# A helical minibinder for a bacterial phosphotransferase

A methionine sits where one of the target's helices gives way to an acidic loop, offering both a greasy side chain and a stretch of backbone. The target is phosphoenolpyruvate--glycerone phosphotransferase from Bacillota, and facing it is an 81-residue minibinder. Nothing here is measured in a lab: all structures and effects on binding are model predictions.

Target sequence: MIGIVIVSHSEKVSKGAVELCYEMADEDLKIVSAGGTEDGRIGTDAFLIKEGIEKVYTGDEVVIIADIGSSIMNAEMAIDMLDEEMKGKVLILDTPIVEGSIAVAVQASISNNIEDIIKAAEDAKQMKKVNN

Starting binder: MSPKQRRAVLRLMALAVLVGQRIDRLKVAIANTGDGVERAALEKDLADLQVEYLRFLESLAEAGGMPNAAEAEKFLKAVFN

In silico complex, binder last:
Amino acid sequence: MIGIVIVSHSEKVSKGAVELCYEMADEDLKIVSAGGTEDGRIGTDAFLIKEGIEKVYTGDEVVIIADIGSSIMNAEMAIDMLDEEMKGKVLILDTPIVEGSIAVAVQASISNNIEDIIKAAEDAKQMKKVNN
Amino acid sequence: MSPKQRRAVLRLMALAVLVGQRIDRLKVAIANTGDGVERAALEKDLADLQVEYLRFLESLAEAGGMPNAAEAEKFLKAVFN
């Protein structure tokens, strides 16, 4: 199954997103929070993200969903620290952290095809939430 | 319904909503594309998405104990509209 790592400057935000994902996702799907710093402050930590990637890696791809700013840069640093096999199988998805995580998690519950996961992330990015 | 069944129903609803919104966006793109190879490709994509949407509705009907995809679609639209 494709693994999911959710990164936010706030550990509470990324943990909350994981909780929402498991309301709908397959219970065997590996989804982890890698938000905040090791000492519990606001920020991101490339070593925590790398550990998160390793925890969810099954041989299939791992996708990272992050908020903005240094979360993306720390995710890129985390990928660079992986061995070559994992490094080639990790993608950062450009999608909103809450809506994108849910869409990706429900899609990853039924598909191991990375292209389906990328499409789900794009759908969430384009989702209308307010009726006109 | 068990927690696993409820989770499966919610998952199928979420998947159907995503595909349905993708269908709506694709219909707009087709309406704005002139005849030709590009439009034909978009129309094929639409047909494929419509098949996928129906399959999710059928699965939702089965999981939710509804008679058919049409009733599942009514249920989905009542919840999300």

The binder's first helix runs from that methionine, the target's Met24, across a hydrophobic patch around Val106 and on to Asp123. Each variant makes substitutions in the baseline, meaning the best binder so far, and they carry forward only if they improve on it.

## The acidic loop and the hydrophobic patch

Does R7H with Q21V hurt binding? Yes, predicted binding suffers. The binder's Arg7 forms a salt bridge with target Glu27, hydrogen-bonds to the Tyr22 backbone and rests against Met24 and Ala25, while its Gln21 only grazes the target. Histidine is shorter and mostly uncharged, so it probably cannot keep that bridge, but the variant has no reliable pose and either substitution could be responsible.

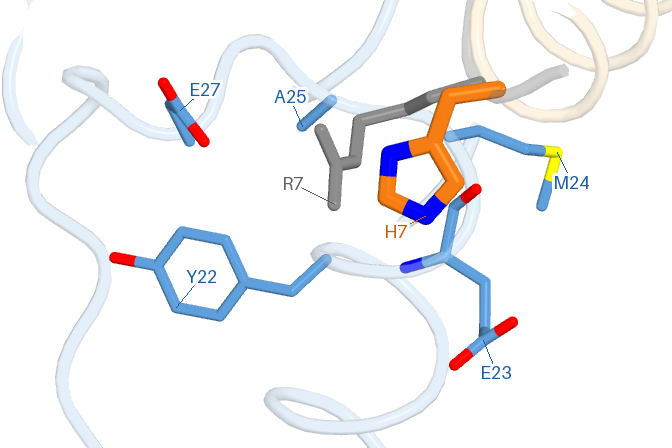
R7H near target Tyr22, Met24 and Glu27, with the old side chain gray, the new one orange and target residues blue. Dashes in these pictures mark polar contacts in a single prediction; the text goes by what most predictions agree on, which may be fewer bonds.

Does R11H make the binder less sticky? Yes, it is predicted to be less sticky. Arg11 hydrogen-bonds to the target backbone at Met24 and Ala25 and lies against Val106 and Ser109. The model cannot place the variant confidently, but histidine plausibly lacks the reach to serve both loop and patch.

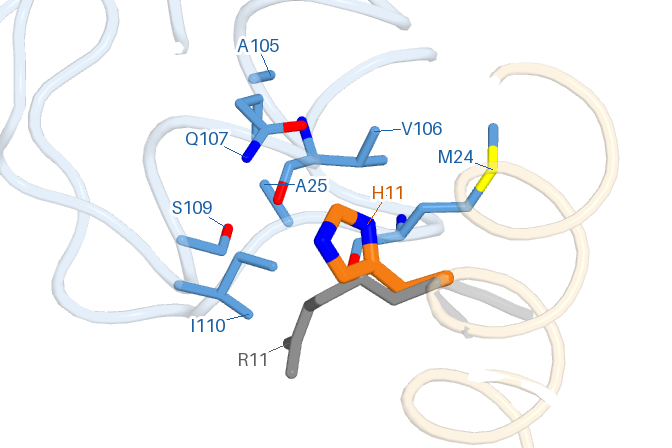
R11H, laid onto the baseline pose, near target Met24, Ala25, Val106 and Ser109.

Which way does binding move with L18I and A70E? Downward, in the prediction. The binder's Leu18 sits against target Ala103, whereas its Ala70, on the third helix, has no lasting contact. Isoleucine branches closer to the backbone and may fit less well, though the pose is uncertain and the two effects cannot be separated.

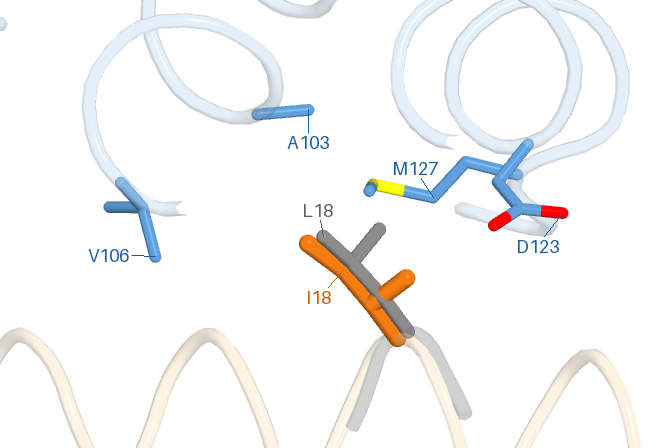
L18I among target Ala103, Val106, Asp123 and Met127.

Is the variant with R6N and R11T a stronger binder than the baseline? No, it is predicted to be weaker. Asparagine lacks the charge Arg6 uses to pair with target Glu23, and threonine is probably too short for Arg11's backbone hydrogen bonds. No dependable pose emerges to show what survives.

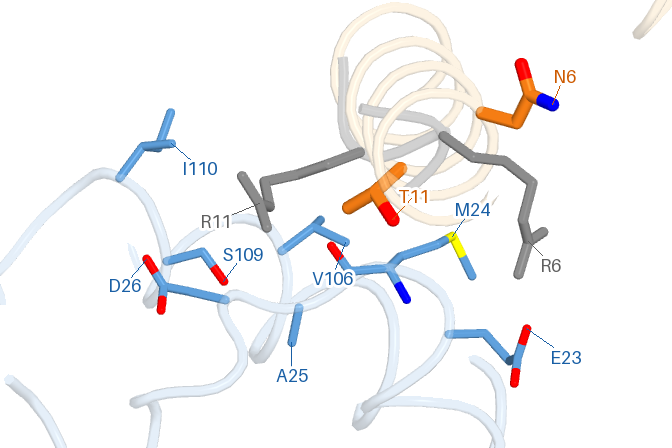
R11T and R6N, overlaid on the baseline pose, near target Glu23, Met24, Ala25 and Val106.

True or false: with R11I and E43K, the binder falls short of the baseline? True, it is expected to bind less well. Isoleucine offers hydrophobic bulk, but its side chain cannot hydrogen-bond to the target backbone. The binder's Glu43 has no regular contact, making position 11 the likelier cause, although the pose is unresolved.

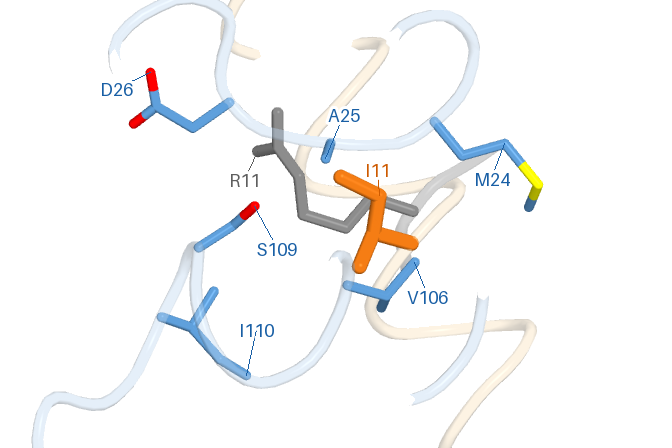
R11I beside target Met24, Ala25, Val106 and Ser109.

Would ordering R11I with G64A give a better binder? No, the model predicts a worse one, again without a trustworthy pose. The binder's Gly64 makes no consistent contact. Since R11I fares poorly with different companions, losing the arginine is the simplest explanation.

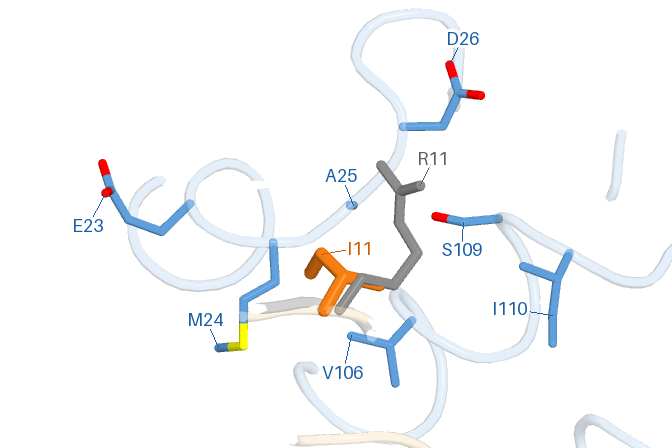
R11I, laid onto the baseline pose, with target Met24, Ala25, Asp26 and Val106.

## Around Asp123 and the supporting helices

Do L10I and R25Y hurt binding? Yes, computed binding suffers. Arg25 forms a salt bridge with target Asp123 and leans on Gln126, while the binder's Leu10 only brushes target Glu23 and Met24. Tyrosine cannot supply the positive charge, a plausible cause, but the variant's placement is uncertain and L10I may contribute.

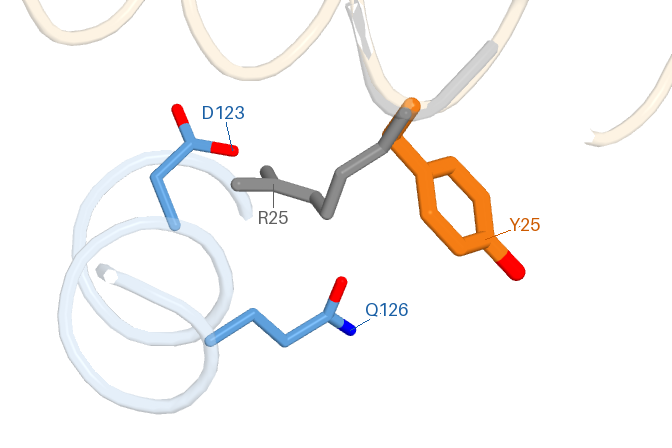
R25Y, overlaid on the baseline pose, beside target Asp123 and Gln126.

With L49S and F80Y, does the binder become less sticky? No, it is predicted to be far stickier, and both substitutions enter the baseline. Neither position, on the second and third helices respectively, steadily touches the target before or after. Yet the first helix gains contacts: Arg11 with target Met24, Leu18 with target Asp123, and a hydrogen bond from Gln21 to the target's Lys128 backbone. The helices may settle differently, but the contacts do not reveal how, or which substitution matters.

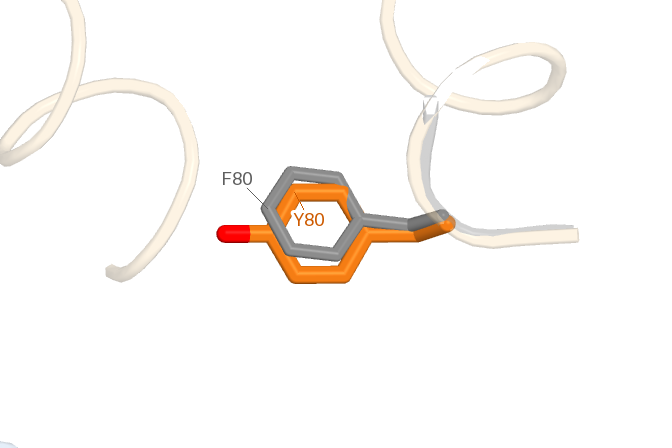
F80Y, with no target residue close enough to draw.

In which direction do L18N and R25F move binding? Downward: predicted binding deteriorates. Leu18 now nestles against target Ala103, Asp123 and Met127, whereas polar Asn18 only skims the surface. Phe25 loses the salt bridge to target Asp123. The binder also gives up Leu10's packing on target Met24 and Gln21's hydrogen bond, so the effects appear to spread along the helix.

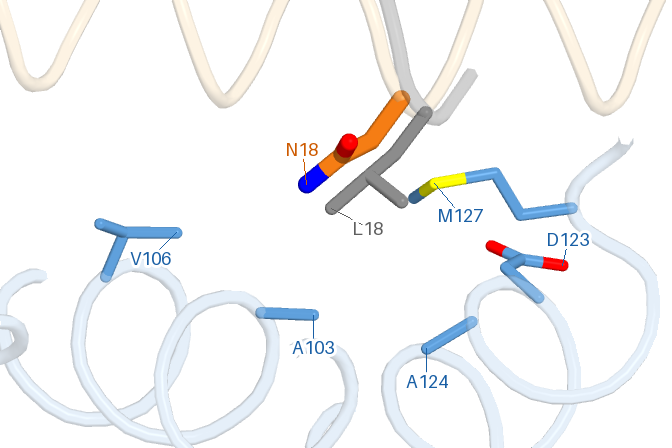
L18N facing target Ala103, Val106, Asp123 and Met127.

Is the variant with L18V and R22E stronger than the baseline? No, it is predicted to be far weaker, and its pose is unreliable. Arg22 forms a salt bridge with target Asp123 despite lying near the positive Lys119. Glutamate might suit that lysine but would be expected to repel the aspartate, while valine shortens the reach of position 18.

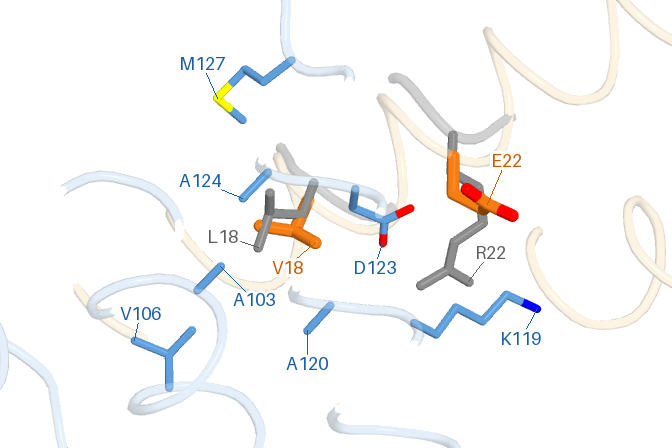
L18V and R22E, laid onto the baseline pose, near target Ala103, Lys119, Asp123 and Met127.

## The edges at Glu27 and Ile110

True or false: R7V binds less well than the baseline? True, according to the model. Valine keeps Arg7's packing against target Glu23 and Met24 but loses the salt bridge to Glu27. With no other substitution involved, this suggests that the charge pair itself is valuable.

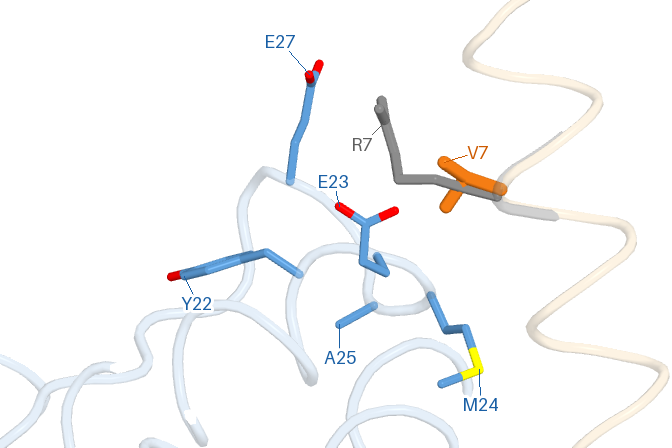
R7V near target Glu23, Met24 and Glu27.

Would F56H with K74R give a better binder? Yes, a better one by prediction, and both join the baseline. Phe56 rests on target Ile110, which His56 hardly reaches, and binder position 74 has no steady contact either way. The contacts do not explain this gain.

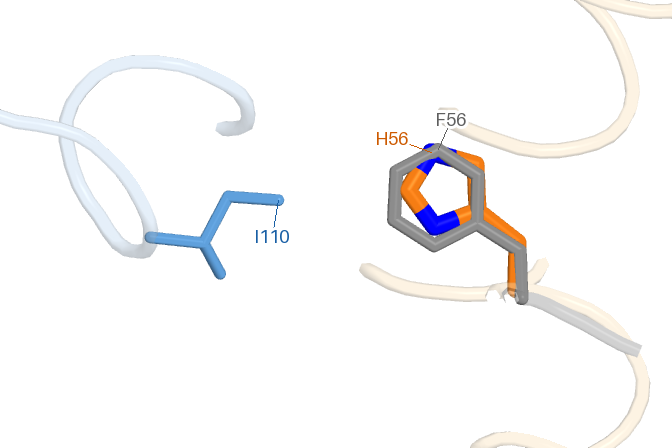
F56H beside target Ile110.

## Along the first helix

Do R11A and L18H hurt binding? Yes, predicted binding suffers badly. Alanine removes the side chain that hydrogen-bonds to the target's Met24 backbone, and histidine puts a polar ring where leucine meets target Ala103 and Met127. Both could matter, and the model finds no convincing pose.

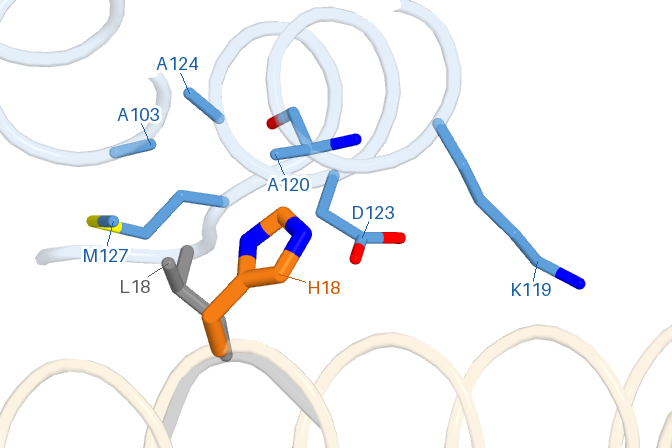
L18H, overlaid on the baseline pose, among target Ala103, Asp123 and Met127.

Does R7H with R25Q make the binder less sticky? Yes, far less sticky in the model. His7 still touches target Glu23 but loses Met24 and the Glu27 salt bridge. Gln25 trades the bridge to target Asp123 for a hydrogen bond to the Gln126 backbone, and the binder's Gln21 loses its own hydrogen bond. Giving up charge pairs at both ends of the interface probably explains the large drop.

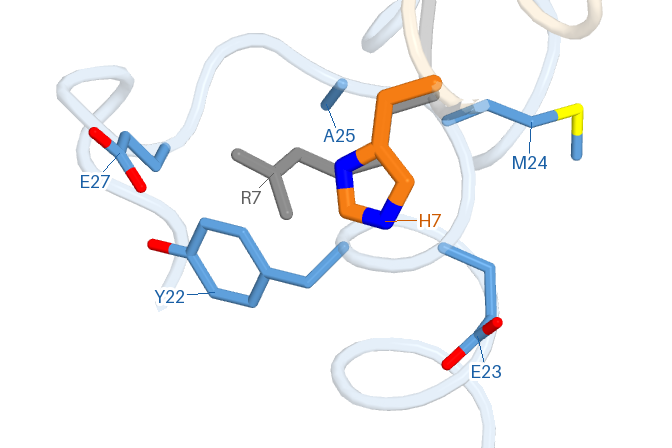
R7H beside target Glu23, Met24 and Glu27.

Which way does L12Y move binding? Upward: predicted binding improves, and Tyr12 enters the baseline. Leu12 has no persistent contact, but the longer aromatic side chain reaches target Ile110. Meanwhile, Arg11 shifts its packing from target Met24 to Asp26. Covering more of the hydrophobic patch is a likely source of the gain.

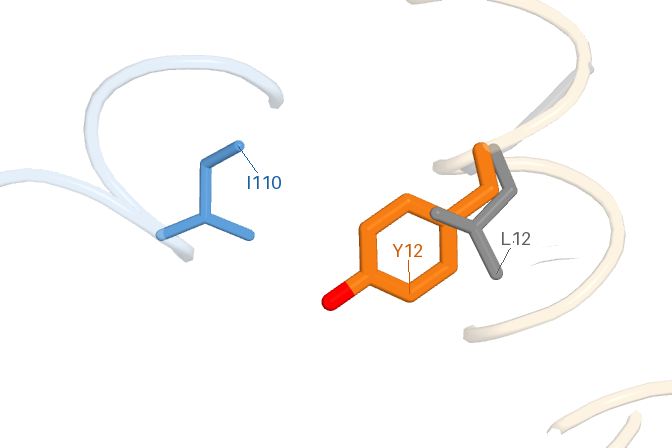
L12Y next to target Ile110.

Is the variant with L18H and R25Q a stronger binder? No, it is computed to be weaker. His18 keeps target Ala103 and Met127, and Gln25 hydrogen-bonds to the target's Gln126 backbone, but both lose Asp123. Also gone are Ala14's contact with target Val106 and Gln21's hydrogen bond. The new bond apparently cannot offset these losses.

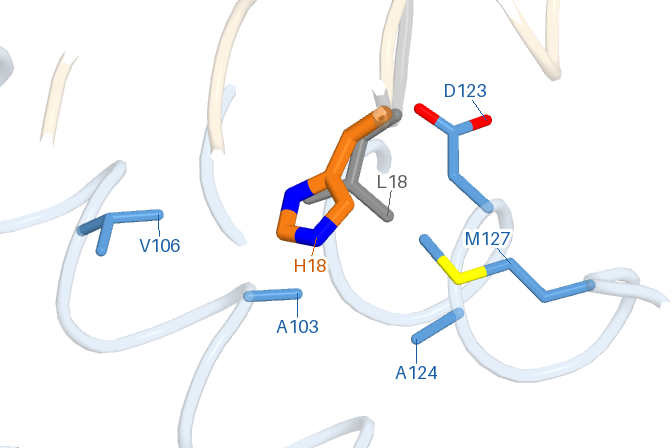
L18H facing target Ala103, Val106, Asp123 and Met127.

True or false: A8K with A63E weakens binding? False, it is predicted to bind about as well, so the baseline stays. Neither binder position steadily engages the target before or after, which is probably why charges are tolerated there.

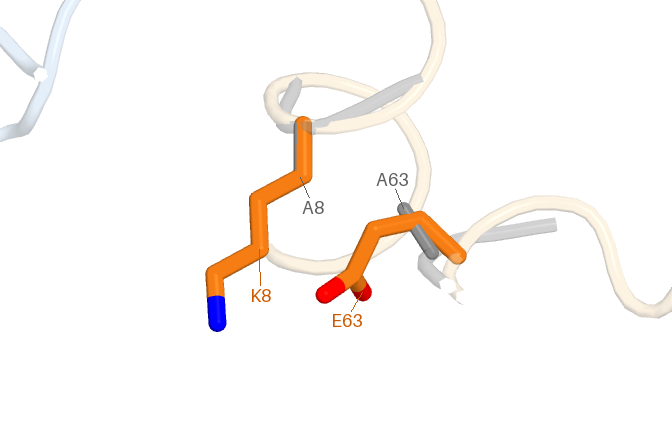
A8K and A63E, with no target residue near enough to draw.

Would R11L with R25G give a better binder? No, the prediction is a far worse one. Leu11 lies against target Met24, Val106 and Ser109 without arginine's backbone hydrogen bonds, and Gly25 gives up target Asp123 and Gln126. Glycine may also loosen the helix. Nearby contacts rearrange, including a new hydrogen bond from Arg7 to the target's Tyr22 backbone, but evidently do not compensate.

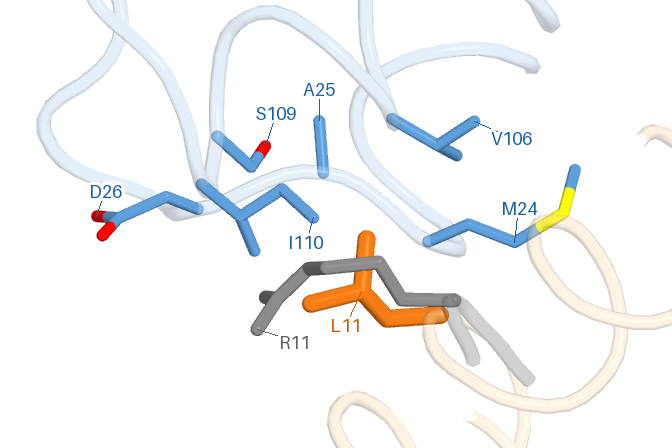
R11L near target Met24, Ala25, Val106 and Ser109.

Do L15V and L18Y hurt binding? Yes, modelled binding suffers greatly. The shorter Val15 keeps target Val106 and Ile110 but loses Gln107, while Tyr18 keeps target Ala103 and Met127 but loses Asp123. The binder's Gln21 picks up a contact with target Met127. One new side chain may be too small and the other too bulky, though neither is tested alone.

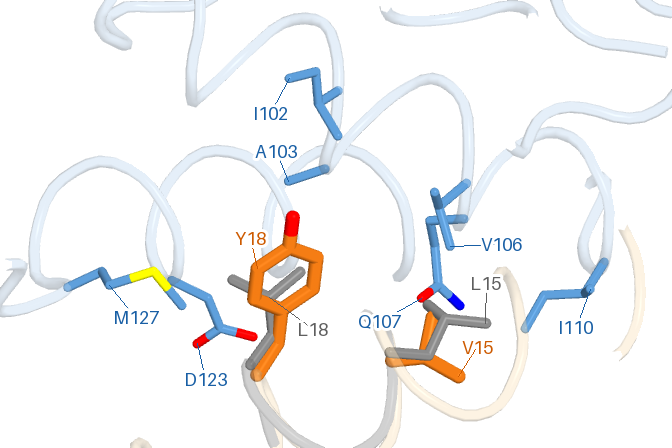
L18Y and L15V against target Ala103, Val106, Gln107, Ile110, Asp123 and Met127.

## What this target wants

The best design carries L12Y, L49S, F56H, K74R and F80Y. It is predicted to bind far better than the start, with a confidently modelled interface.

Final binder: MSPKQRRAVLRYMALAVLVGQRIDRLKVAIANTGDGVERAALEKDLADSQVEYLRHLESLAEAGGMPNAAEAERFLKAVYN

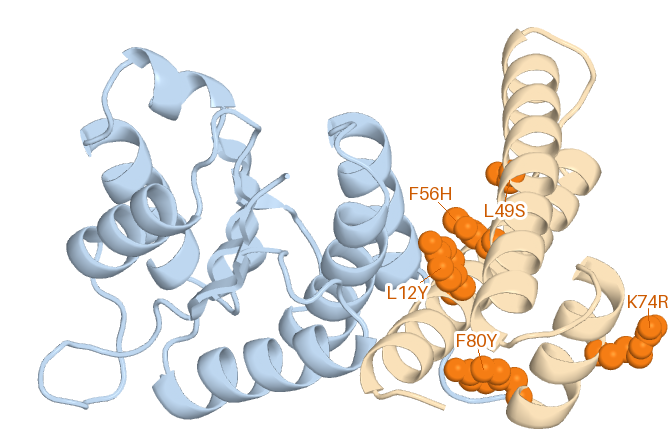
The final complex, with the target pale blue, the binder pale orange and side chains that differ from the start as orange spheres.

The predictions favor a helix with a hydrophobic middle and arginines toward both ends. At one end, Arg7 pairs with target Glu27, and Arg11 hydrogen-bonds to the target backbone at Met24 and Ala25. Single substitutions support keeping each. At the other end, Arg22 and Arg25 pair with target Asp123, flanked by Gln21 on the target's Lys128 backbone and Asp45 on target Lys119.

In between, the model favors Tyr12 against target Ile110, Leu15 across target Val106, Gln107 and Ile110, and Leu18 against target Ala103, Asp123 and Met127. The evidence for binder positions 15, 18, 22 and 25 comes only from paired substitutions, so it is less direct.

The predictions argue against shortening or neutralizing these arginines, placing an acid opposite target Asp123, or swapping Leu15 or Leu18 for the beta-branched, polar or aromatic side chains tried here. Positions without direct contact are still worth varying, since changes in the supporting helices can bring a large predicted gain.